Biochemist: The target is a DUF1436 domain-containing protein from Pseudomonadota: MTFNQEQDYWAGYKANERALIIQTWSGFGRYAPDHLYPPHILPLDTDNETLGTTVLQALANSRTFVYDSPEDQDFFDTEKIRQRYEDWVAKLCGNLGYKTRRALFKNMMSVDIWLHNGCLKISPSRHVKLEAWDAIDADDVILSLDNSPEEIGAGLKLALSRCR

The starting design is a 68-residue minibinder: MKLEELSPGRYLLKASSGKKYKIYYAEERDTGYVKLSVSDAKDKRDPVLFVIITKRSKALEEFRRIFN

Here is the predicted structure of the unmutated complex.
Amino acid sequence: MTFNQEQDYWAGYKANERALIIQTWSGFGRYAPDHLYPPHILPLDTDNETLGTTVLQALANSRTFVYDSPEDQDFFDTEKIRQRYEDWVAKLCGNLGYKTRRALFKNMMSVDIWLHNGCLKISPSRHVKLEAWDAIDADDVILSLDNSPEEIGAGLKLALSRCR
Amino acid sequence: MKLEELSPGRYLLKASSGKKYKIYYAEERDTGYVKLSVSDAKDKRDPVLFVIITKRSKALEEFRRIFN
């Protein structure tokens, strides 16, 4: 897979007590989970190489829209985004055996992943509301596309350990 | 568009359409970029609809582009 050096690629990495969850994020200037690419729902014991490979695939799927194109406007229709979010919650609850949103989100951690110009920036977050995370002023894990998938997977787990 | 500060780093935005959004503002210390998490003001759970990521100097321009 090939990445354009001047393009931004985004992914999300979440984890709770039952799964690791990786999502592609798409946009230009604004970004949201991309419904064309279902979330990767992985076992907690997923090895570093598999985790790294999965994140690289999610990043490769990240789409950049032409500014104000019909596709950009349609993708960021807020009622559609809301519905996609509810669909995502329902899918996770069903697949992971959660009966309530509270159980799904109670101990969920979130990590943002940004790839630009071969630089991979993996950012931990703070869990501030049941379904919301804030940036923390903490050490990001900085890697590059020169790192192996195994090294990238290790970096993802390190960033997750820094979440609050 | 109208922007009201609710508390440090938290804003209520009323778009020209009349829709209201909560904005969480954060700065990326080492890049000069800002991250703005946009939530629907009617949803008390504050799930993020989308994020805006841009340089601090361009943040107002991006707001106008997106919410005008």

Where do they meet?

Structural biologist: The binder's fifth strand makes backbone hydrogen bonds with target G29 and Y31. Around them, the target offers a helical surface including F76, T78, I81 and R82, and charged strand residues such as K121, K129 and D134. All structures and outcomes here come from computational prediction, not measurement.

Biochemist: What do the binder changes K44E and R65H do?

Structural biologist: The variant is about as good a predicted binder as the start, which remains the running best. Loop position 44 keeps its backbone hydrogen bond to target K129 despite the charge reversal. In the helix, H65 gives up a bond to target F28's backbone but gains one to target D68, perhaps an even trade.

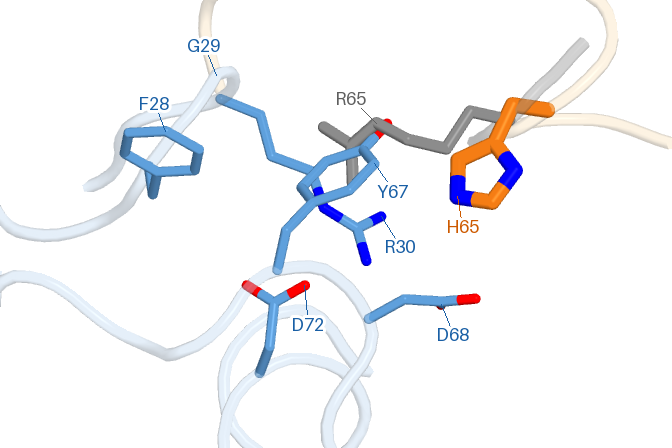
R65H near target F28, Y67 and D68, with the old side chain gray, the new one orange and target residues blue. Here and below, any dashes link polar atoms that lie close in one sampled model; the text goes by what most predictions agree on, which may be fewer bonds.

Biochemist: And D46F with L49K?

Structural biologist: That is a far poorer predicted binder, with no reliable placement on the target. Binder loop residue D46 normally forms a salt bridge with target K129, while strand residue L49 rests against target T78 and I81. Losing the bridge or putting charge against that patch could each be responsible.

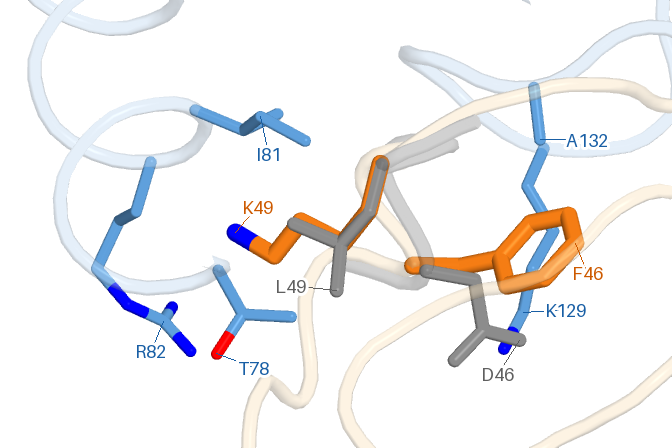
L49K and D46F laid onto the earlier pose, near target T78, I81 and K129.

Biochemist: What about D46K with I52V?

Structural biologist: It is a poorer predicted binder, and its position is uncertain. Lysine would face target K129 with a like charge, whereas binder I52 only grazes target G29 and R30. Repulsion is plausible, though the changes aren't separated.

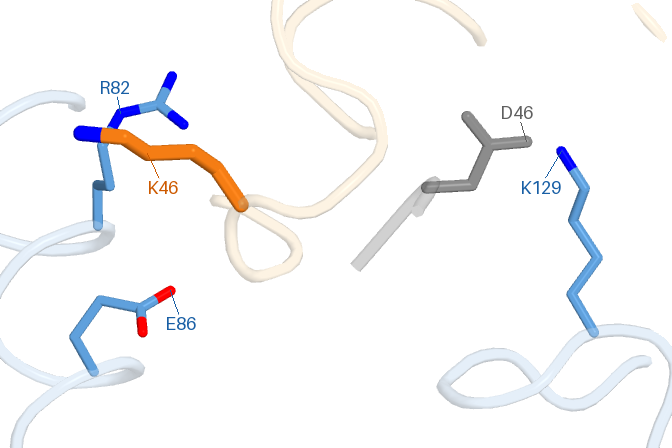
D46K laid onto the earlier pose, near target R82, E86 and K129.

Biochemist: How does R65V fare alone?

Structural biologist: Valine makes a poorer predicted binder. It still touches target Y67, but the hydrogen bond to target F28 goes unreplaced. Given the histidine variant, this position seems to prefer a side chain that can hydrogen-bond.

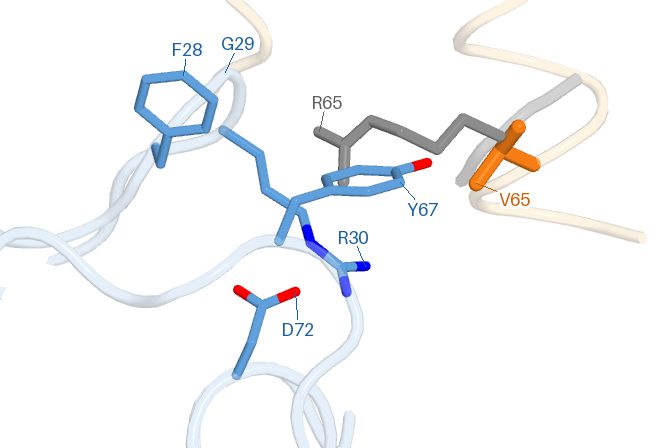
R65V beside target F28, R30 and Y67.

Biochemist: Y21N together with V51W?

Structural biologist: The pair gives a poorer predicted binder, without a dependable pose. In the start, binder Y21, on the third strand, leans on target T78, and binder V51 fits against target W25 and Y31. Asparagine may be too small, or tryptophan may crowd the paired strands.

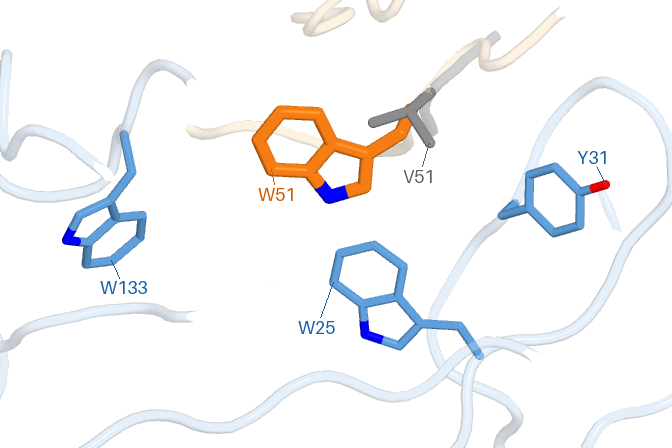
V51W among target W25, Y31 and W133.

Biochemist: What happens with L49E and I53G?

Structural biologist: This is a much poorer predicted binder, and its contacts can't be assigned with confidence. Glutamate puts charge where leucine meets target T78 and I81. Glycine removes the side chain lying against target W10 and Y31, and may also loosen the binder's fifth strand.

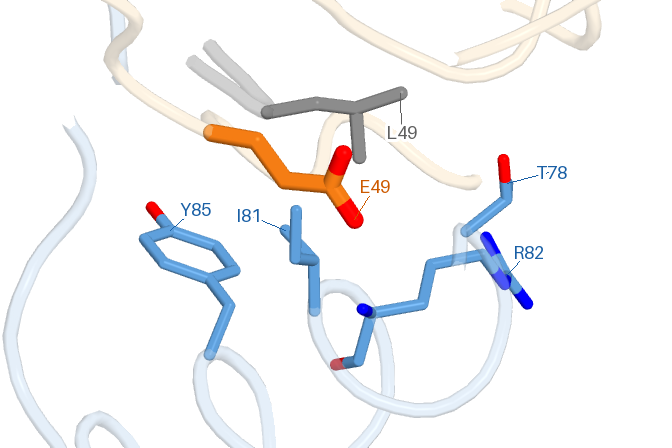
L49E near target T78, I81, R82 and Y85.

Biochemist: And Y21T with A26E?

Structural biologist: A far poorer predicted binder results, with no trustworthy arrangement of the complex. The ring against target T78 is gone. Binder A26, also on the third strand, just brushes target A135, so glutamate might bring unwelcome charge near target D134.

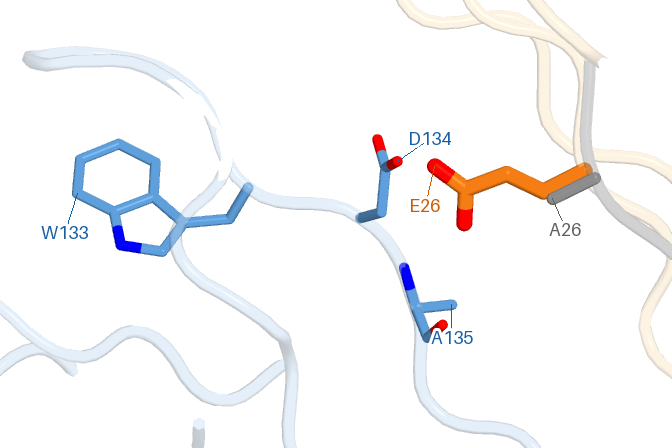
A26E beside target W133, D134 and A135.

Biochemist: What about Y21Q and A26M at those positions?

Structural biologist: That too is a far poorer predicted binder whose placement is unresolved. Methionine is neutral, so charge at 26 can't explain both variants. They share the loss of tyrosine against target T78 and added bulk near target A135, and either may matter.

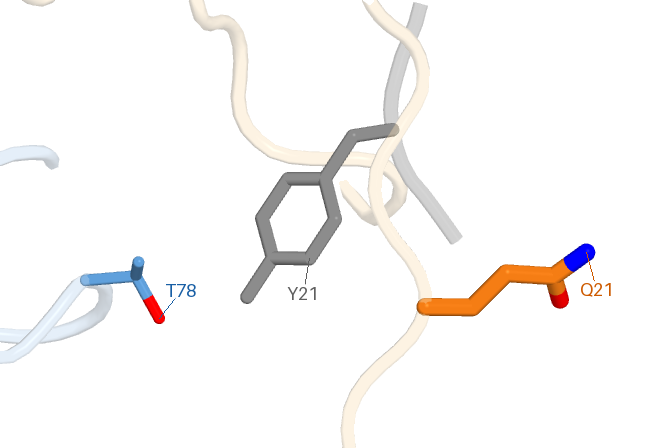
Y21Q laid onto the earlier pose, beside target T78.

Biochemist: How about D40W with D46Y?

Structural biologist: The variant is a poorer predicted binder, so the start is still the running best. Binder W40, on the fourth strand, lies against target E79 and R82, and binder Y46 against target K129. That packing apparently doesn't repay the aspartates' lost salt bridges to target R82 and K129.

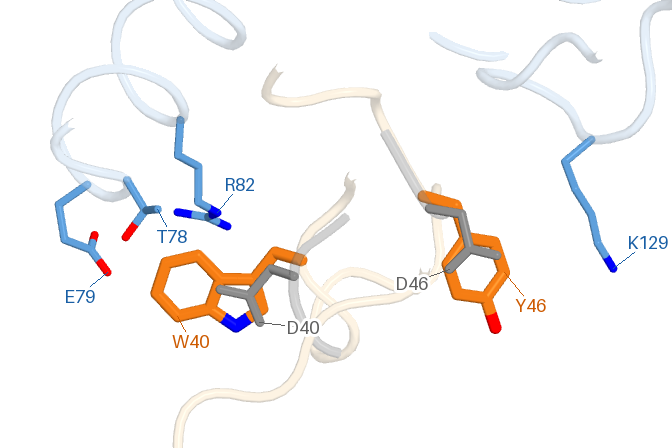
D46Y and D40W with target E79, R82 and K129.

Biochemist: What do Y24K and V51T do?

Structural biologist: They make a far better predicted binder, which becomes the running best. On the third strand, Y24 hardly reaches target K129 and D134, but K24 forms a salt bridge with target D134 and a hydrogen bond to target W133's backbone. Binder T51, shaped much like valine, loses target W25 but keeps its backbone pairing and packing with target Y31. The lysine's new bonds are a tempting explanation, but neither change appears alone.

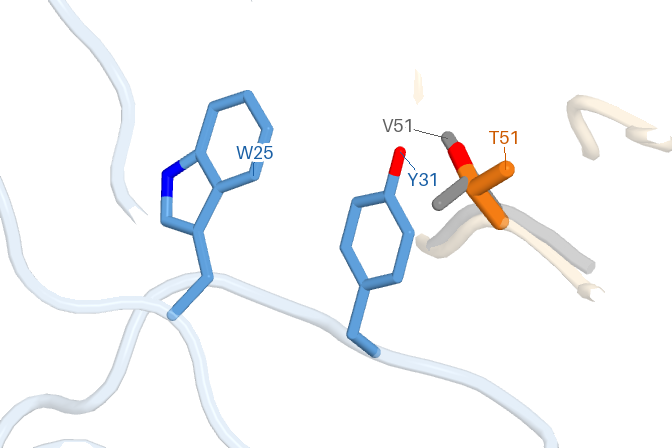
V51T beside target W25 and Y31.

Biochemist: On that background, K44Q and R45Q?

Structural biologist: It is a comparable predicted binder, and neither change is kept. Binder Q44 retains the backbone bond to target K129. Binder Q45 touches target L130 and E131, shedding both arginine's salt bridge to target E86 and its like-charge approach to target R101. Those effects may cancel.

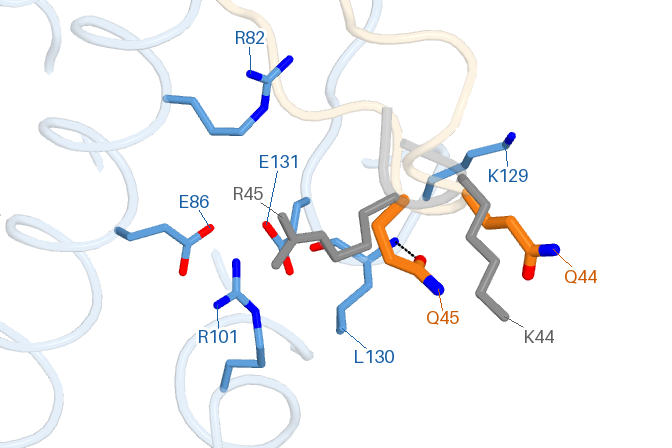
R45Q and K44Q near target E86, R101, K129 and E131.

Biochemist: And Y21L by itself?

Structural biologist: Leucine yields a poorer predicted binder and is dropped. Tyrosine reaches target T78, while leucine makes no consistent target contact. This isolates position 21 and suggests that hydrophobicity alone can't replace the ring's reach or its hydroxyl.

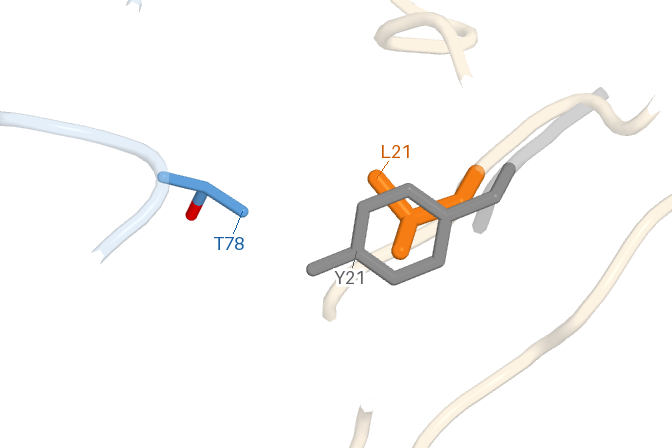
Y21L beside target T78.

Biochemist: What about F63L?

Structural biologist: That is a better predicted binder and the new running best, carrying K24 and T51 along. Neither residue at this helix position steadily touches the target, so the contacts don't explain the gain. An effect on the binder's own packing is only a guess.

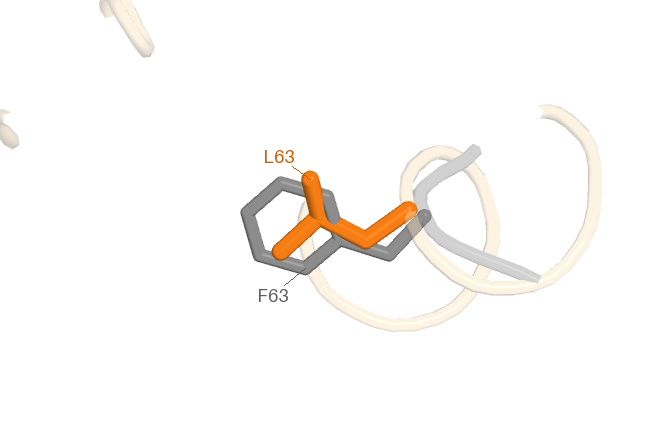
F63L, with no target residue close enough to draw.

Biochemist: R29L combined with F50V?

Structural biologist: Together they give a much poorer predicted binder. On the fifth strand, F50 spans target R30, F76 and I81, whereas valine reaches only target F76. Binder L49 and T51 lose some packing too. In the loop, L29 loses the backbone hydrogen bond to target K121, so the cost can't be assigned to valine alone.

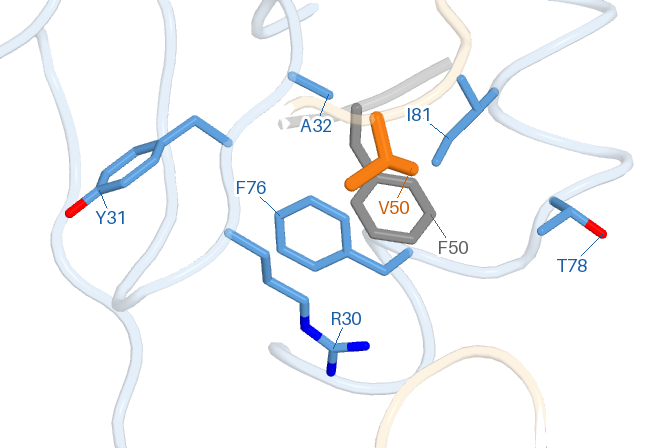
F50V among target R30, F76 and I81.

Biochemist: How does R45Q do on its own?

Structural biologist: It is neither a better nor a poorer predicted binder to any clear degree, so arginine stays. Salt bridges to target E86 and E131 disappear, but so does the closeness to positive target R82 and R101. Glutamine settles against target L130 and E131, apparently a fair exchange amid these mixed charges.

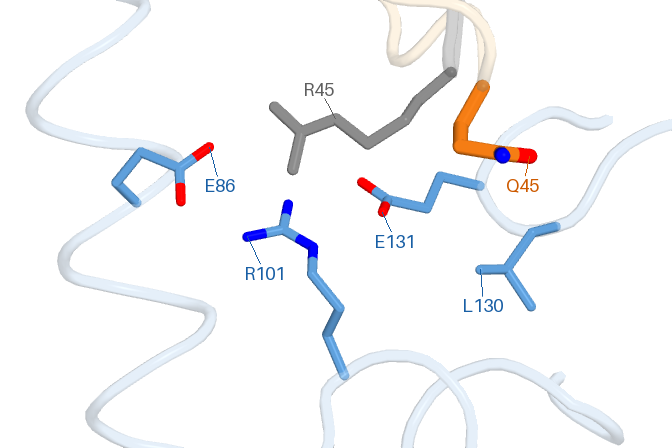
R45Q near target E86, R101, L130 and E131.

Biochemist: And A26S with K44Y?

Structural biologist: The result is a similar predicted binder, leaving the running best unchanged. Serine, small like alanine, still only skims target A135. Tyrosine keeps the bond to target K129, which runs through the backbone and presumably asks little of the side chain.

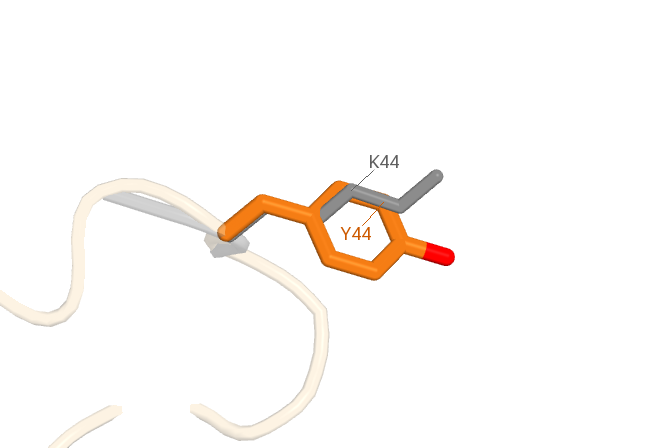
K44Y, with no target residue near enough to be shown.

Biochemist: What does R29H do?

Structural biologist: As a predicted binder it is about level with the running best, and it isn't kept. Histidine preserves the loop's backbone hydrogen bond to target K121, so arginine itself seems dispensable.

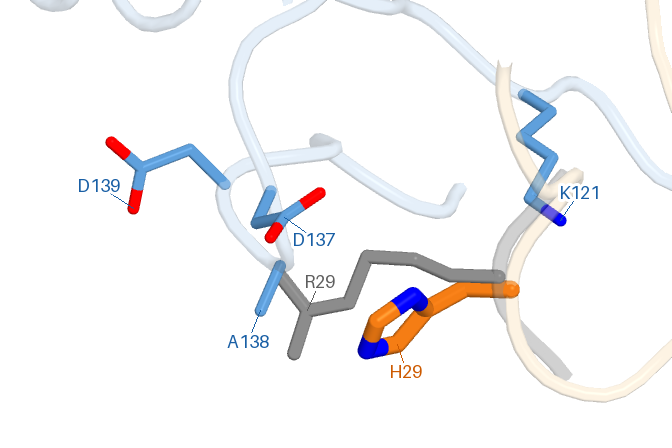
R29H near target K121, D137, A138 and D139.

Biochemist: Which design comes out best overall?

Structural biologist: The one with Y24K, V51T and F63L, a far better predicted binder than the start, with a confidently modelled interface: MKLEELSPGRYLLKASSGKKYKIKYAEERDTGYVKLSVSDAKDKRDPVLFTIITKRSKALEELRRIFN

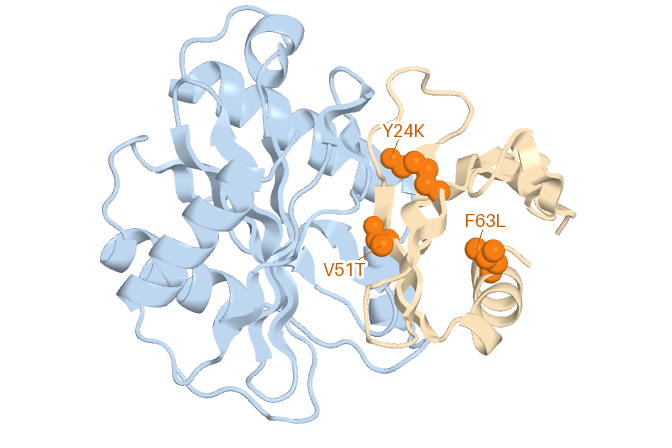
The whole final complex, with the target pale blue, the binder pale orange and the side chains changed by Y24K, V51T and F63L as orange spheres.

Biochemist: So what does this target want from a binder?

Structural biologist: The predictions favor a strand paired with target G29 and Y31, carrying hydrophobic L49 and I53, aromatic F50 and a compact residue such as T51. Around it, they favor binder Y21 against target T78, an acid at 46 for target K129, lysine at 24 for target D134, and a hydrogen-bonding side chain at 65 near target Y67 and D68. Leucine is preferred to phenylalanine at 63, off the contact surface. Of these preferences, only those at 21, 63 and 65 rest on single changes.

Binder position 44 tolerates variety, 45 accepts glutamine, 29 histidine and 26 serine. The predictions argue against replacing Y21 or putting valine at 65 and, less certainly because the changes come in pairs, against losing the acid at 46, charging 49, shrinking 50 or 53, or adding bulk at 26 or 51.